# Minibinder design against a halobacterial HTH-type transcriptional regulator

The target was an HTH-type transcriptional regulator from Halobacteria, or possibly one domain of it.

Target sequence: MTTDDSSEDPADGDAAGPEAVERARERVIEAMERSAEIYGLNRSYGRLYGTLFFADDPVSLDELVAESGYAKSTISTAMKDMERLHLVHRRSVPGEGKKAFFEAERDFWTVLQEFLRREVRREIDTMTRALEEAEAALEGVDDERARSDLEKVRDLRRTYERSEQLVGILTGSSVDRLTGLVDRLRRE

Starting binder sequence: RRRRRRRRRRLVAMILKILFQALFEFYEELRRRAGGNDEVKELAKVVKHLAFIIYLHFEKNVEKDE

Here is the predicted structure of the unmutated complex.
Amino acid sequence: MTTDDSSEDPADGDAAGPEAVERARERVIEAMERSAEIYGLNRSYGRLYGTLFFADDPVSLDELVAESGYAKSTISTAMKDMERLHLVHRRSVPGEGKKAFFEAERDFWTVLQEFLRREVRREIDTMTRALEEAEAALEGVDDERARSDLEKVRDLRRTYERSEQLVGILTGSSVDRLTGLVDRLRRE
Amino acid sequence: RRRRRRRRRRLVAMILKILFQALFEFYEELRRRAGGNDEVKELAKVVKHLAFIIYLHFEKNVEKDE
Repeated sequence: MTTDDSSEDPADGDAAGPEAVERARERVIEAMERSAEIYGLNRSYGRLYGTLFFADDPVSLDELVAESGYAKSTISTAMKDMERLHLVHRRSVPGEGKKAFFEAERDFWTVLQEFLRREVRREIDTMTRALEEAEAALEGVDDERARSDLEKVRDLRRTYERSEQLVGILTGSSVDRLTGLVDRLRRE
Repeated sequence: RRRRRRRRRRLVAMILKILFQALFEFYEELRRRAGGNDEVKELAKVVKHLAFIIYLHFEKNVEKDE
């Protein structure tokens, strides 16, 4: 028995390739599994994130168990880890009470921007402060080694300052603005 | 607790590696398009340096402790 209305509409029929869509989704999920494995994580991280990535609605823990075959404890651990890094979000669904649902963060540009702001900018700020302190300590010291070190410190500080400016641009721009800049450069 | 910290480090390393690869591809595109344009050359140098900072942070997160 079929309940598929798409079989009667030629335009919908062109969009309805469910086996091809399933194969494409599975290939992406398998790539995510391999990426997790390369970094020493259980392959379940890649499969669970990929399952959420392609889901149309938030997915419960029970649904993730049924679809993946992983134990509920395995899924709960992965969800907590990925939630902490903003890869996954916990949601409440009206009518489901206190049951937890999950969805993937699909705007990967947002994940990268937050990572630049939180991890990379902190490293740049720490190094910039250390270099400013070294510069102040080396200024005015009548010693050939101190003068050589001062020049090295100043060059590195300037490089970090320019990198900080680039981080500001990347975190303050939409992906559309950055793509537009790249397209203008390519037309040259 | 130790397993939790290791898992967090590995997730961070994965994100850093992806970010590094994206910036390195951007650097290569800038370098290929620069021609004689000094502004594009300078941008390429800064992008390469940022990629290097991110790579160093990545290595800190994959360092083996025990």

All structures and binding changes below were computed predictions, not measurements.

Trial 1. The mutation was K to R at position 60, in helix 2 of the starting binder, which had no reliable pose from which to read contacts. The predicted binding call was no change. This swap of one positive side chain for another left the pose unresolved and was not kept.

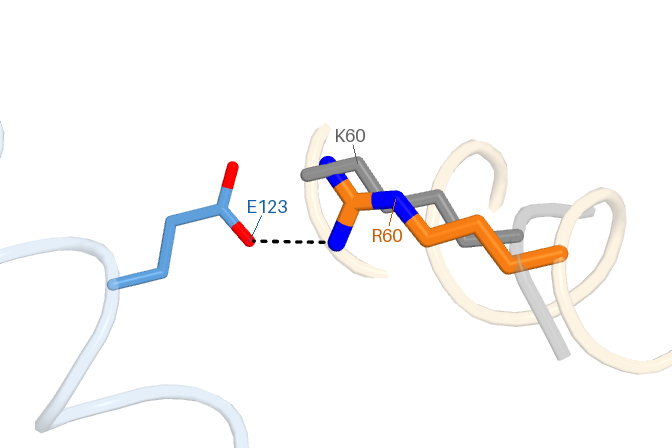
K to R at position 60 near target E123, with the old side chain in gray, the new one in orange and target residues in blue. The close-ups each come from a single predicted structure, whose polar contacts are dashed; the text goes by what most predictions agree on, which may be fewer bonds.

Trial 2. Helix 1 received R to A at position 10 and L to Y at position 11, neither with known contacts. Given these mutations, the variant was expected to fall short of the baseline in binding. It had no dependable pose to explain why, and was dropped.

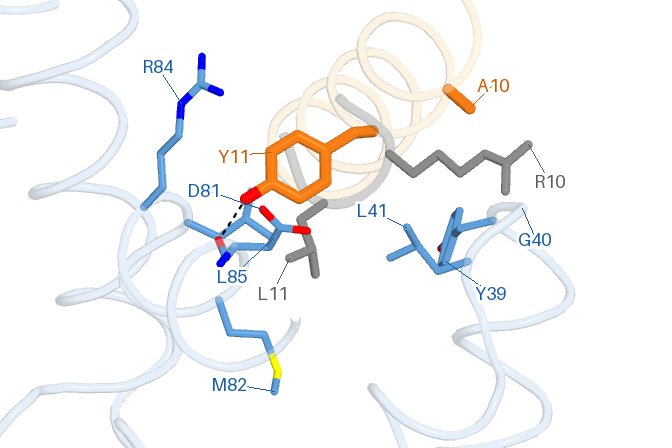
R to A at position 10 and L to Y at position 11, with target Y39, L41, D81 and L85.

Trial 3. R to M at position 7 and R to K at position 8, in helix 1, came with L to A at position 50, in helix 2. Their original contacts were also unknown. The change was predicted to hurt binding and was discarded. The placement remained too uncertain to suggest a cause.

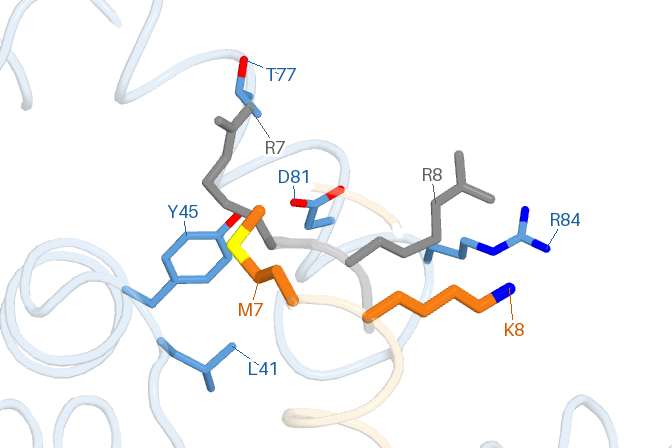
R to M at position 7 and R to K at position 8, with target Y45, T77, D81 and R84.

Trial 4. R to M at position 8 was combined with V to Q at position 46 and F to Y at position 58, both in helix 2, on the still unplaced starting binder. The predicted binding call was a gain, and this became the baseline. A credible pose emerged, with binder M8 against target D81, R84 and L85, binder Q46 against target R162, and binder Y58 grazing target Y39. Removing a positive charge near R84 may have helped, but no mutation was tested alone.

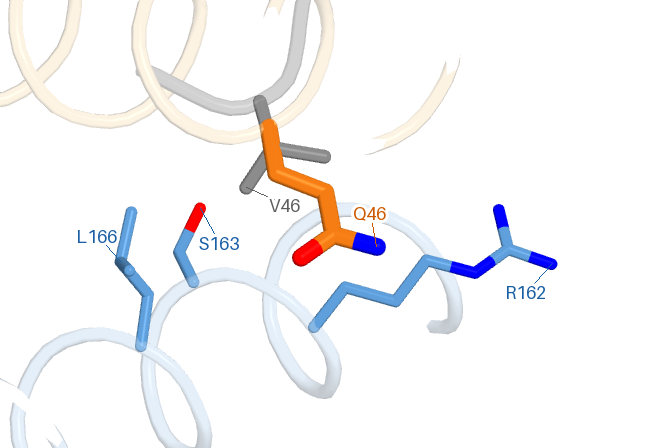
V to Q at position 46, with target R162, S163 and L166.

Trial 5. The mutations were I to Y at position 15 and L to I at position 50. Binder I15 had rested on target L85 and F115, and binder L50 on target L166 and V167. The variant was expected to bind less well than the baseline and was dropped. Y15 touched target L85, L87 and V111 but not F115. I50 kept its partners, while binder V47 lost target L166. The ring or the altered branching may have disturbed the hydrophobic fit.

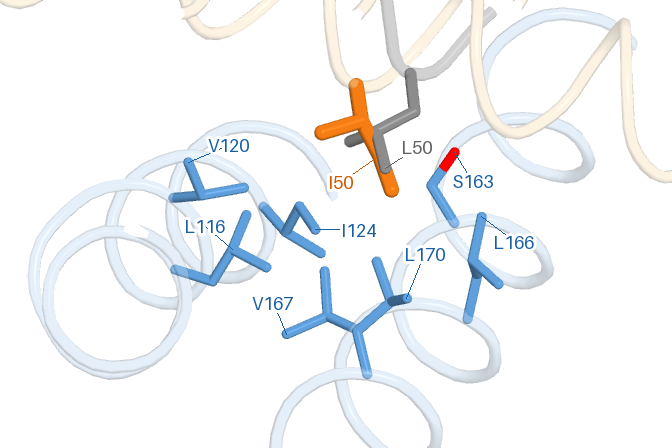
L to I at position 50, with target S163, L166, V167 and L170.

Trial 6. L to A at position 16 came with I to V at position 53. Binder L16 had touched target F115, and binder I53 target I124 and Y160. The change helped predicted binding, and both mutations were carried forward. A16 still met F115, while V53 kept Y160 and lost I124. Binder L19 and H57 gained contact with target F115 and E119, respectively, suggesting that one or both smaller side chains let the helices settle better.

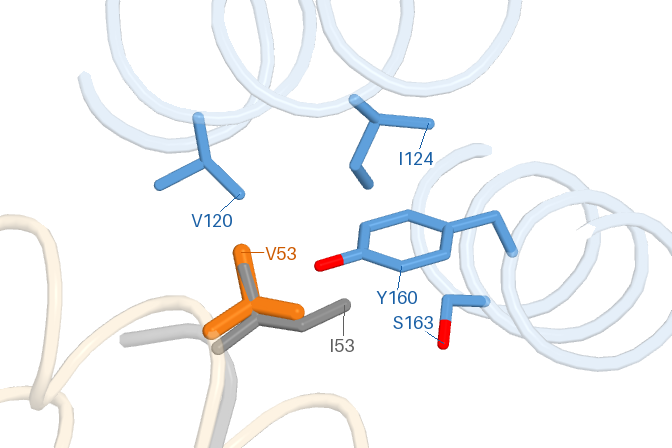
I to V at position 53, with target V120, I124, Y160 and S163.

Trial 7. V to S at position 40 was paired with K to R at position 60. Binder V40 had only brushed target L185, and binder K60 had formed a salt bridge with target E123. The predicted binding call was no change, so the baseline stood. S40 remained marginal, and R60 kept the bridge while also lying against E123. Either positive residue apparently suited that glutamate.

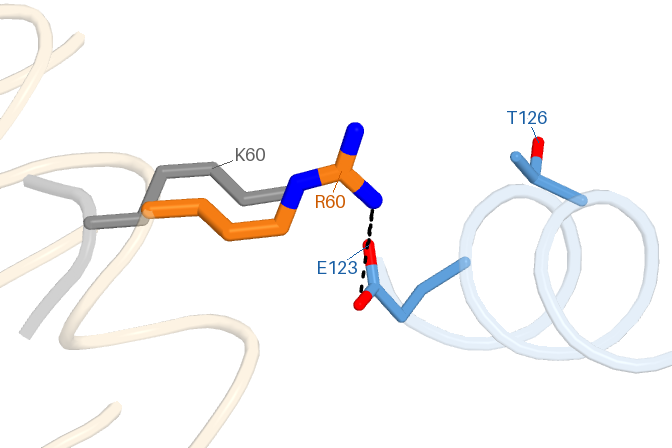
K to R at position 60, with target E123 and T126.

Trial 8. L to I at position 11 and V to L at position 40 accompanied K to R at position 60. Binder L11 had sat among target L41, Y45, D81 and L85, with V40 and K60 placed as before. The variant was expected to trail the baseline in binding and was not kept. I11 lost D81, L40 rested on target L185, and R60 held its bridge. Binder H49 also lost its hydrogen bond to target S163. Since R60 had been tolerated twice, the other mutations were likelier causes.

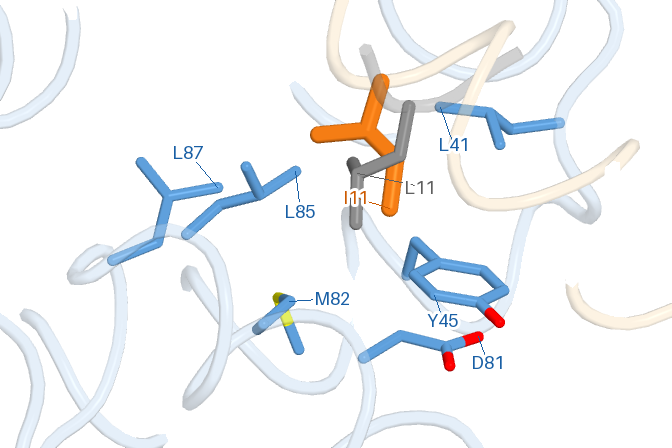
L to I at position 11, with target L41, Y45, D81 and L85.

Trial 9. The mutations were I to V at position 15 and A to E at position 16. Both old residues had touched target F115, and I15 also target L85. The change hurt predicted binding and was discarded. V15 traded L85 for target L87, and E16 lay against F115. Burying a carboxylate beside that ring was probably costly, though the shorter valine may have contributed.

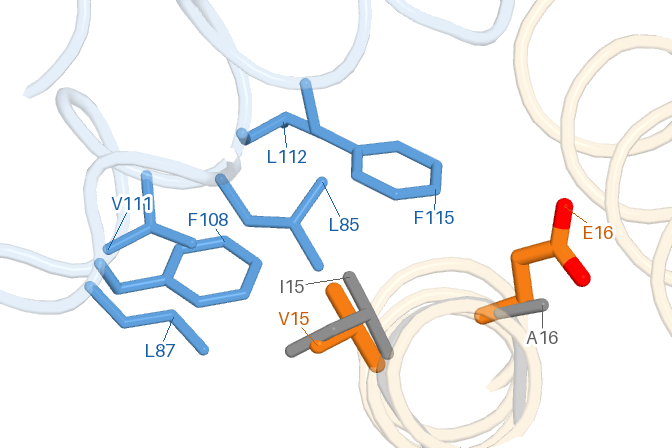
I to V at position 15 and A to E at position 16, with target L85, L87 and F115.

Trial 10. K to E at position 17 came with L to Q at position 30, both in helix 1. Binder K17 had lain against target Y39, and binder L30 had scarcely reached target L185. The predicted binding call was a large loss, and the baseline stayed. No reliable pose remained. Lysine may have suited the tyrosine ring better than glutamate, or L30 may have supported the binder's own fold.

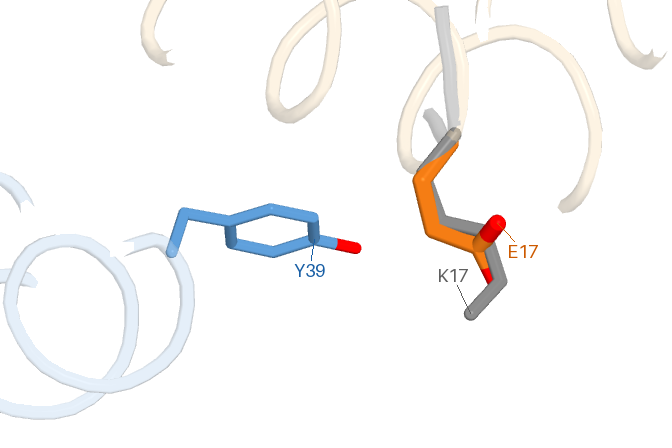
K to E at position 17, with target Y39.

Trial 11. I to Y at position 18 was paired with E to D at position 42. Binder I18 had contacted target F108, and binder E42 had made a salt bridge with target R162. The variant was expected to match the baseline in binding and was not adopted. Y18 still met F108, but the shorter D42 only grazed R162, suggesting that the bridge was dispensable.

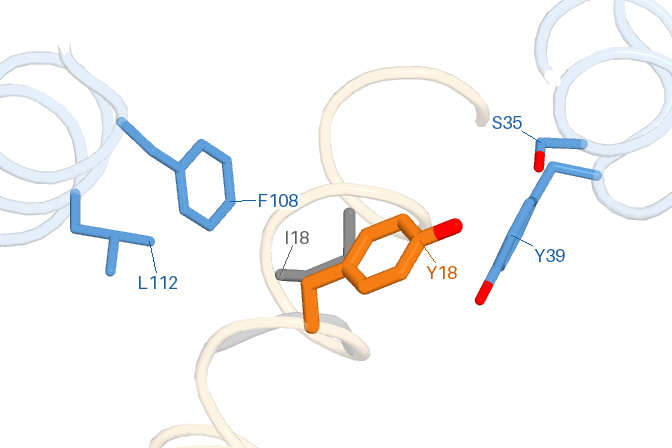
I to Y at position 18, with target S35, Y39, F108 and L112.

Trial 12. The mutation was H to A at position 49, in helix 2. The histidine had rested on target T159 and Y160 and hydrogen-bonded to target S163. The change was predicted to help binding and joined the baseline. A49 fitted against target T159, R162 and S163, and binder L43 gained target L178. A small side chain probably let the helices nest more closely, outweighing the lost hydrogen bond.

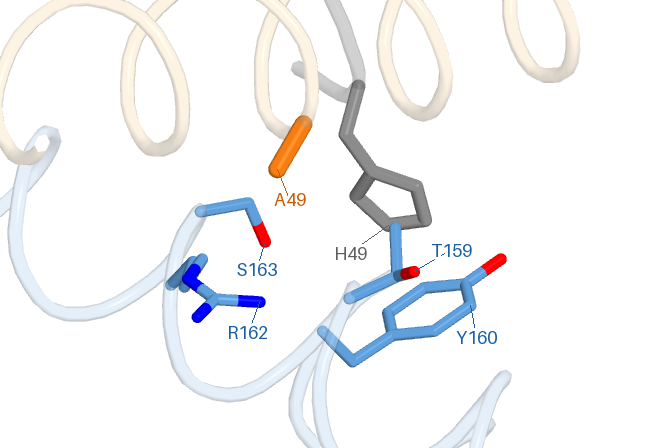
H to A at position 49, with target T159, Y160, R162 and S163.

Trial 13. Helix 1 received M to A at position 8, R to M at position 10 and I to M at position 15. M8 had covered target D81, R84 and L85, and I15 target L85 and F115. R10 had touched target Y39, G40 and L41, hydrogen-bonding to the G40 backbone. The predicted binding call was no change, and the baseline stood. A8 and M10 made only faint contact, while M15 kept both partners. The contacts did not explain why these losses cost so little.

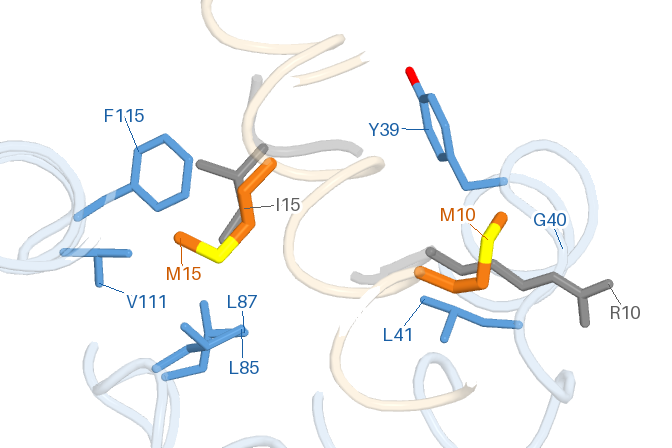
R to M at position 10 and I to M at position 15, with target Y39, G40, L41, L85 and F115.

Trial 14. L to T at position 11 came with A to F at position 16. Binder L11 had contacted target L41, Y45, D81 and L85, and binder A16 target F115. The variant was expected to fall far short of the baseline in binding and was dropped. T11 retained only L85, while F16 touched target F115 and V120. Binder R7 and R10 lost their hydrogen bonds to target Y45 and G40. A poorly filled pocket, a bulky ring, or both probably displaced helix 1.

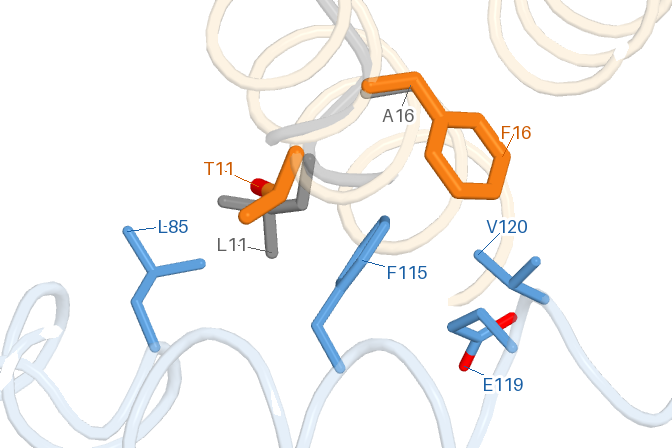
L to T at position 11 and A to F at position 16, with the old binder laid onto the new pose beside target L85, F115, E119 and V120.

Trial 15. The mutations were R to E at position 10, L to D at position 19 and E to W at position 42. Binder R10 had lain along target Y39, G40 and L41, binder L19 had sat on target L112, F115 and L116, and binder E42 had paired with target R162. The change severely hurt predicted binding and was discarded. The pose became unreliable. A charge in the hydrophobic patch around position 19 was a plausible cause, though it was not isolated.

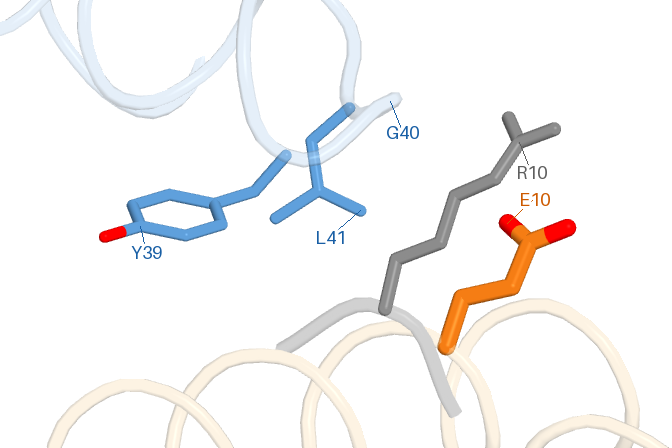
R to E at position 10, with target Y39, G40 and L41.

Trial 16. V to F at position 12 was paired with F to L at position 26. Binder V12 had touched target L85, F115 and E119, and binder F26 target V182. The predicted binding call was no change, so neither was kept. F12 had the same partners as valine, suggesting room for a ring. L26 lost steady contact, perhaps offset by binder L30 settling on target L185.

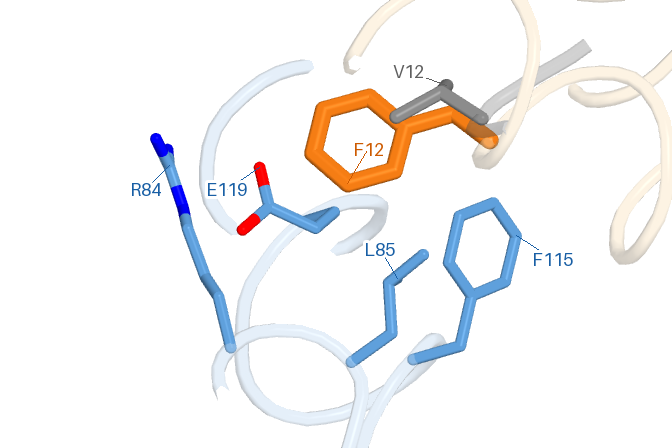
V to F at position 12, with target R84, L85, F115 and E119.

Trial 17. R to E at position 4 came with H to M at position 57. Binder R4 had sat near the similarly charged target R84, and binder H57 had hydrogen-bonded to target E119. The variant was expected to surpass the baseline in binding, and replaced it. E4 formed a salt bridge with R84, and M57 lay across target E119, V120 and E123. Turning repulsion into attraction and adding nonpolar contact could each have helped.

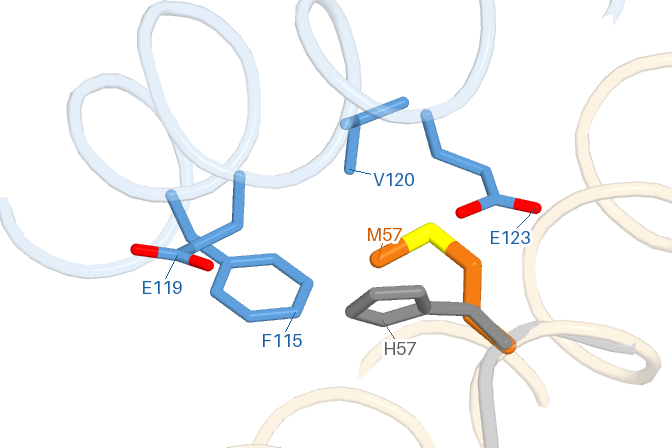
H to M at position 57, with target F115, E119, V120 and E123.

Trial 18. The mutation was F to D at position 24, where helix 1 had no stable target contact. The change was neutral for predicted binding and was not kept. D24 made no stable contact either, which probably explained the tolerance.

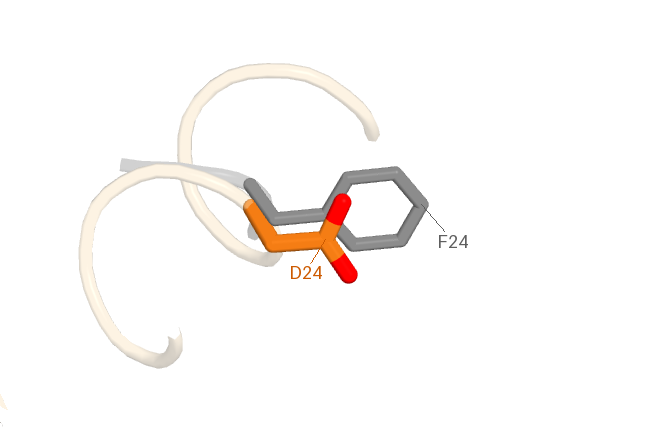
F to D at position 24, with no target residue close enough to draw.

The best design came from trial 17 and carried the mutations of trials 4, 6, 12 and 17. It had a confidently modelled interface and far better predicted binding than the start.

Final binder sequence: RRRERRRMRRLVAMIAKILFQALFEFYEELRRRAGGNDEVKELAKQVKALAFVIYLMYEKNVEKDE

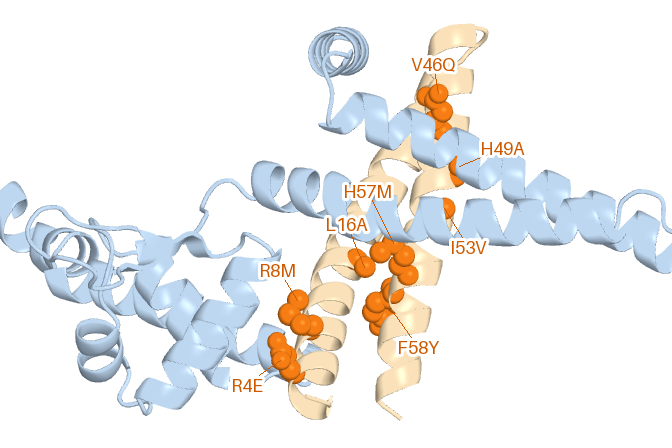
The final complex, with the target in pale blue, the binder in pale orange and side chains that differ from the start as orange spheres.

The predictions favored two helices with hydrophobic contact faces. On binder helix 1, L11 sat among target L41, Y45 and L85, I15 (or methionine) met target L85 and F115, and L19 covered target L112, F115 and L116. On binder helix 2, L50 rested on target L166 and V167, and M57 on target V120. Small side chains were favored at binder positions 16, 49 and 53, although only alanine at 49 was tested alone.

Around this core, the favored design matched charges, pairing binder E4 with target R84, binder R7 with target D81, and K or R at binder position 60 with target E123. Binder positions 12, 18 and 24 appeared more permissive. The mutations to avoid, all seen only in combinations, were acidic residues at binder positions 16, 17 or 19, a ring at 15 or 16, and replacement of the leucines at 11 and 50.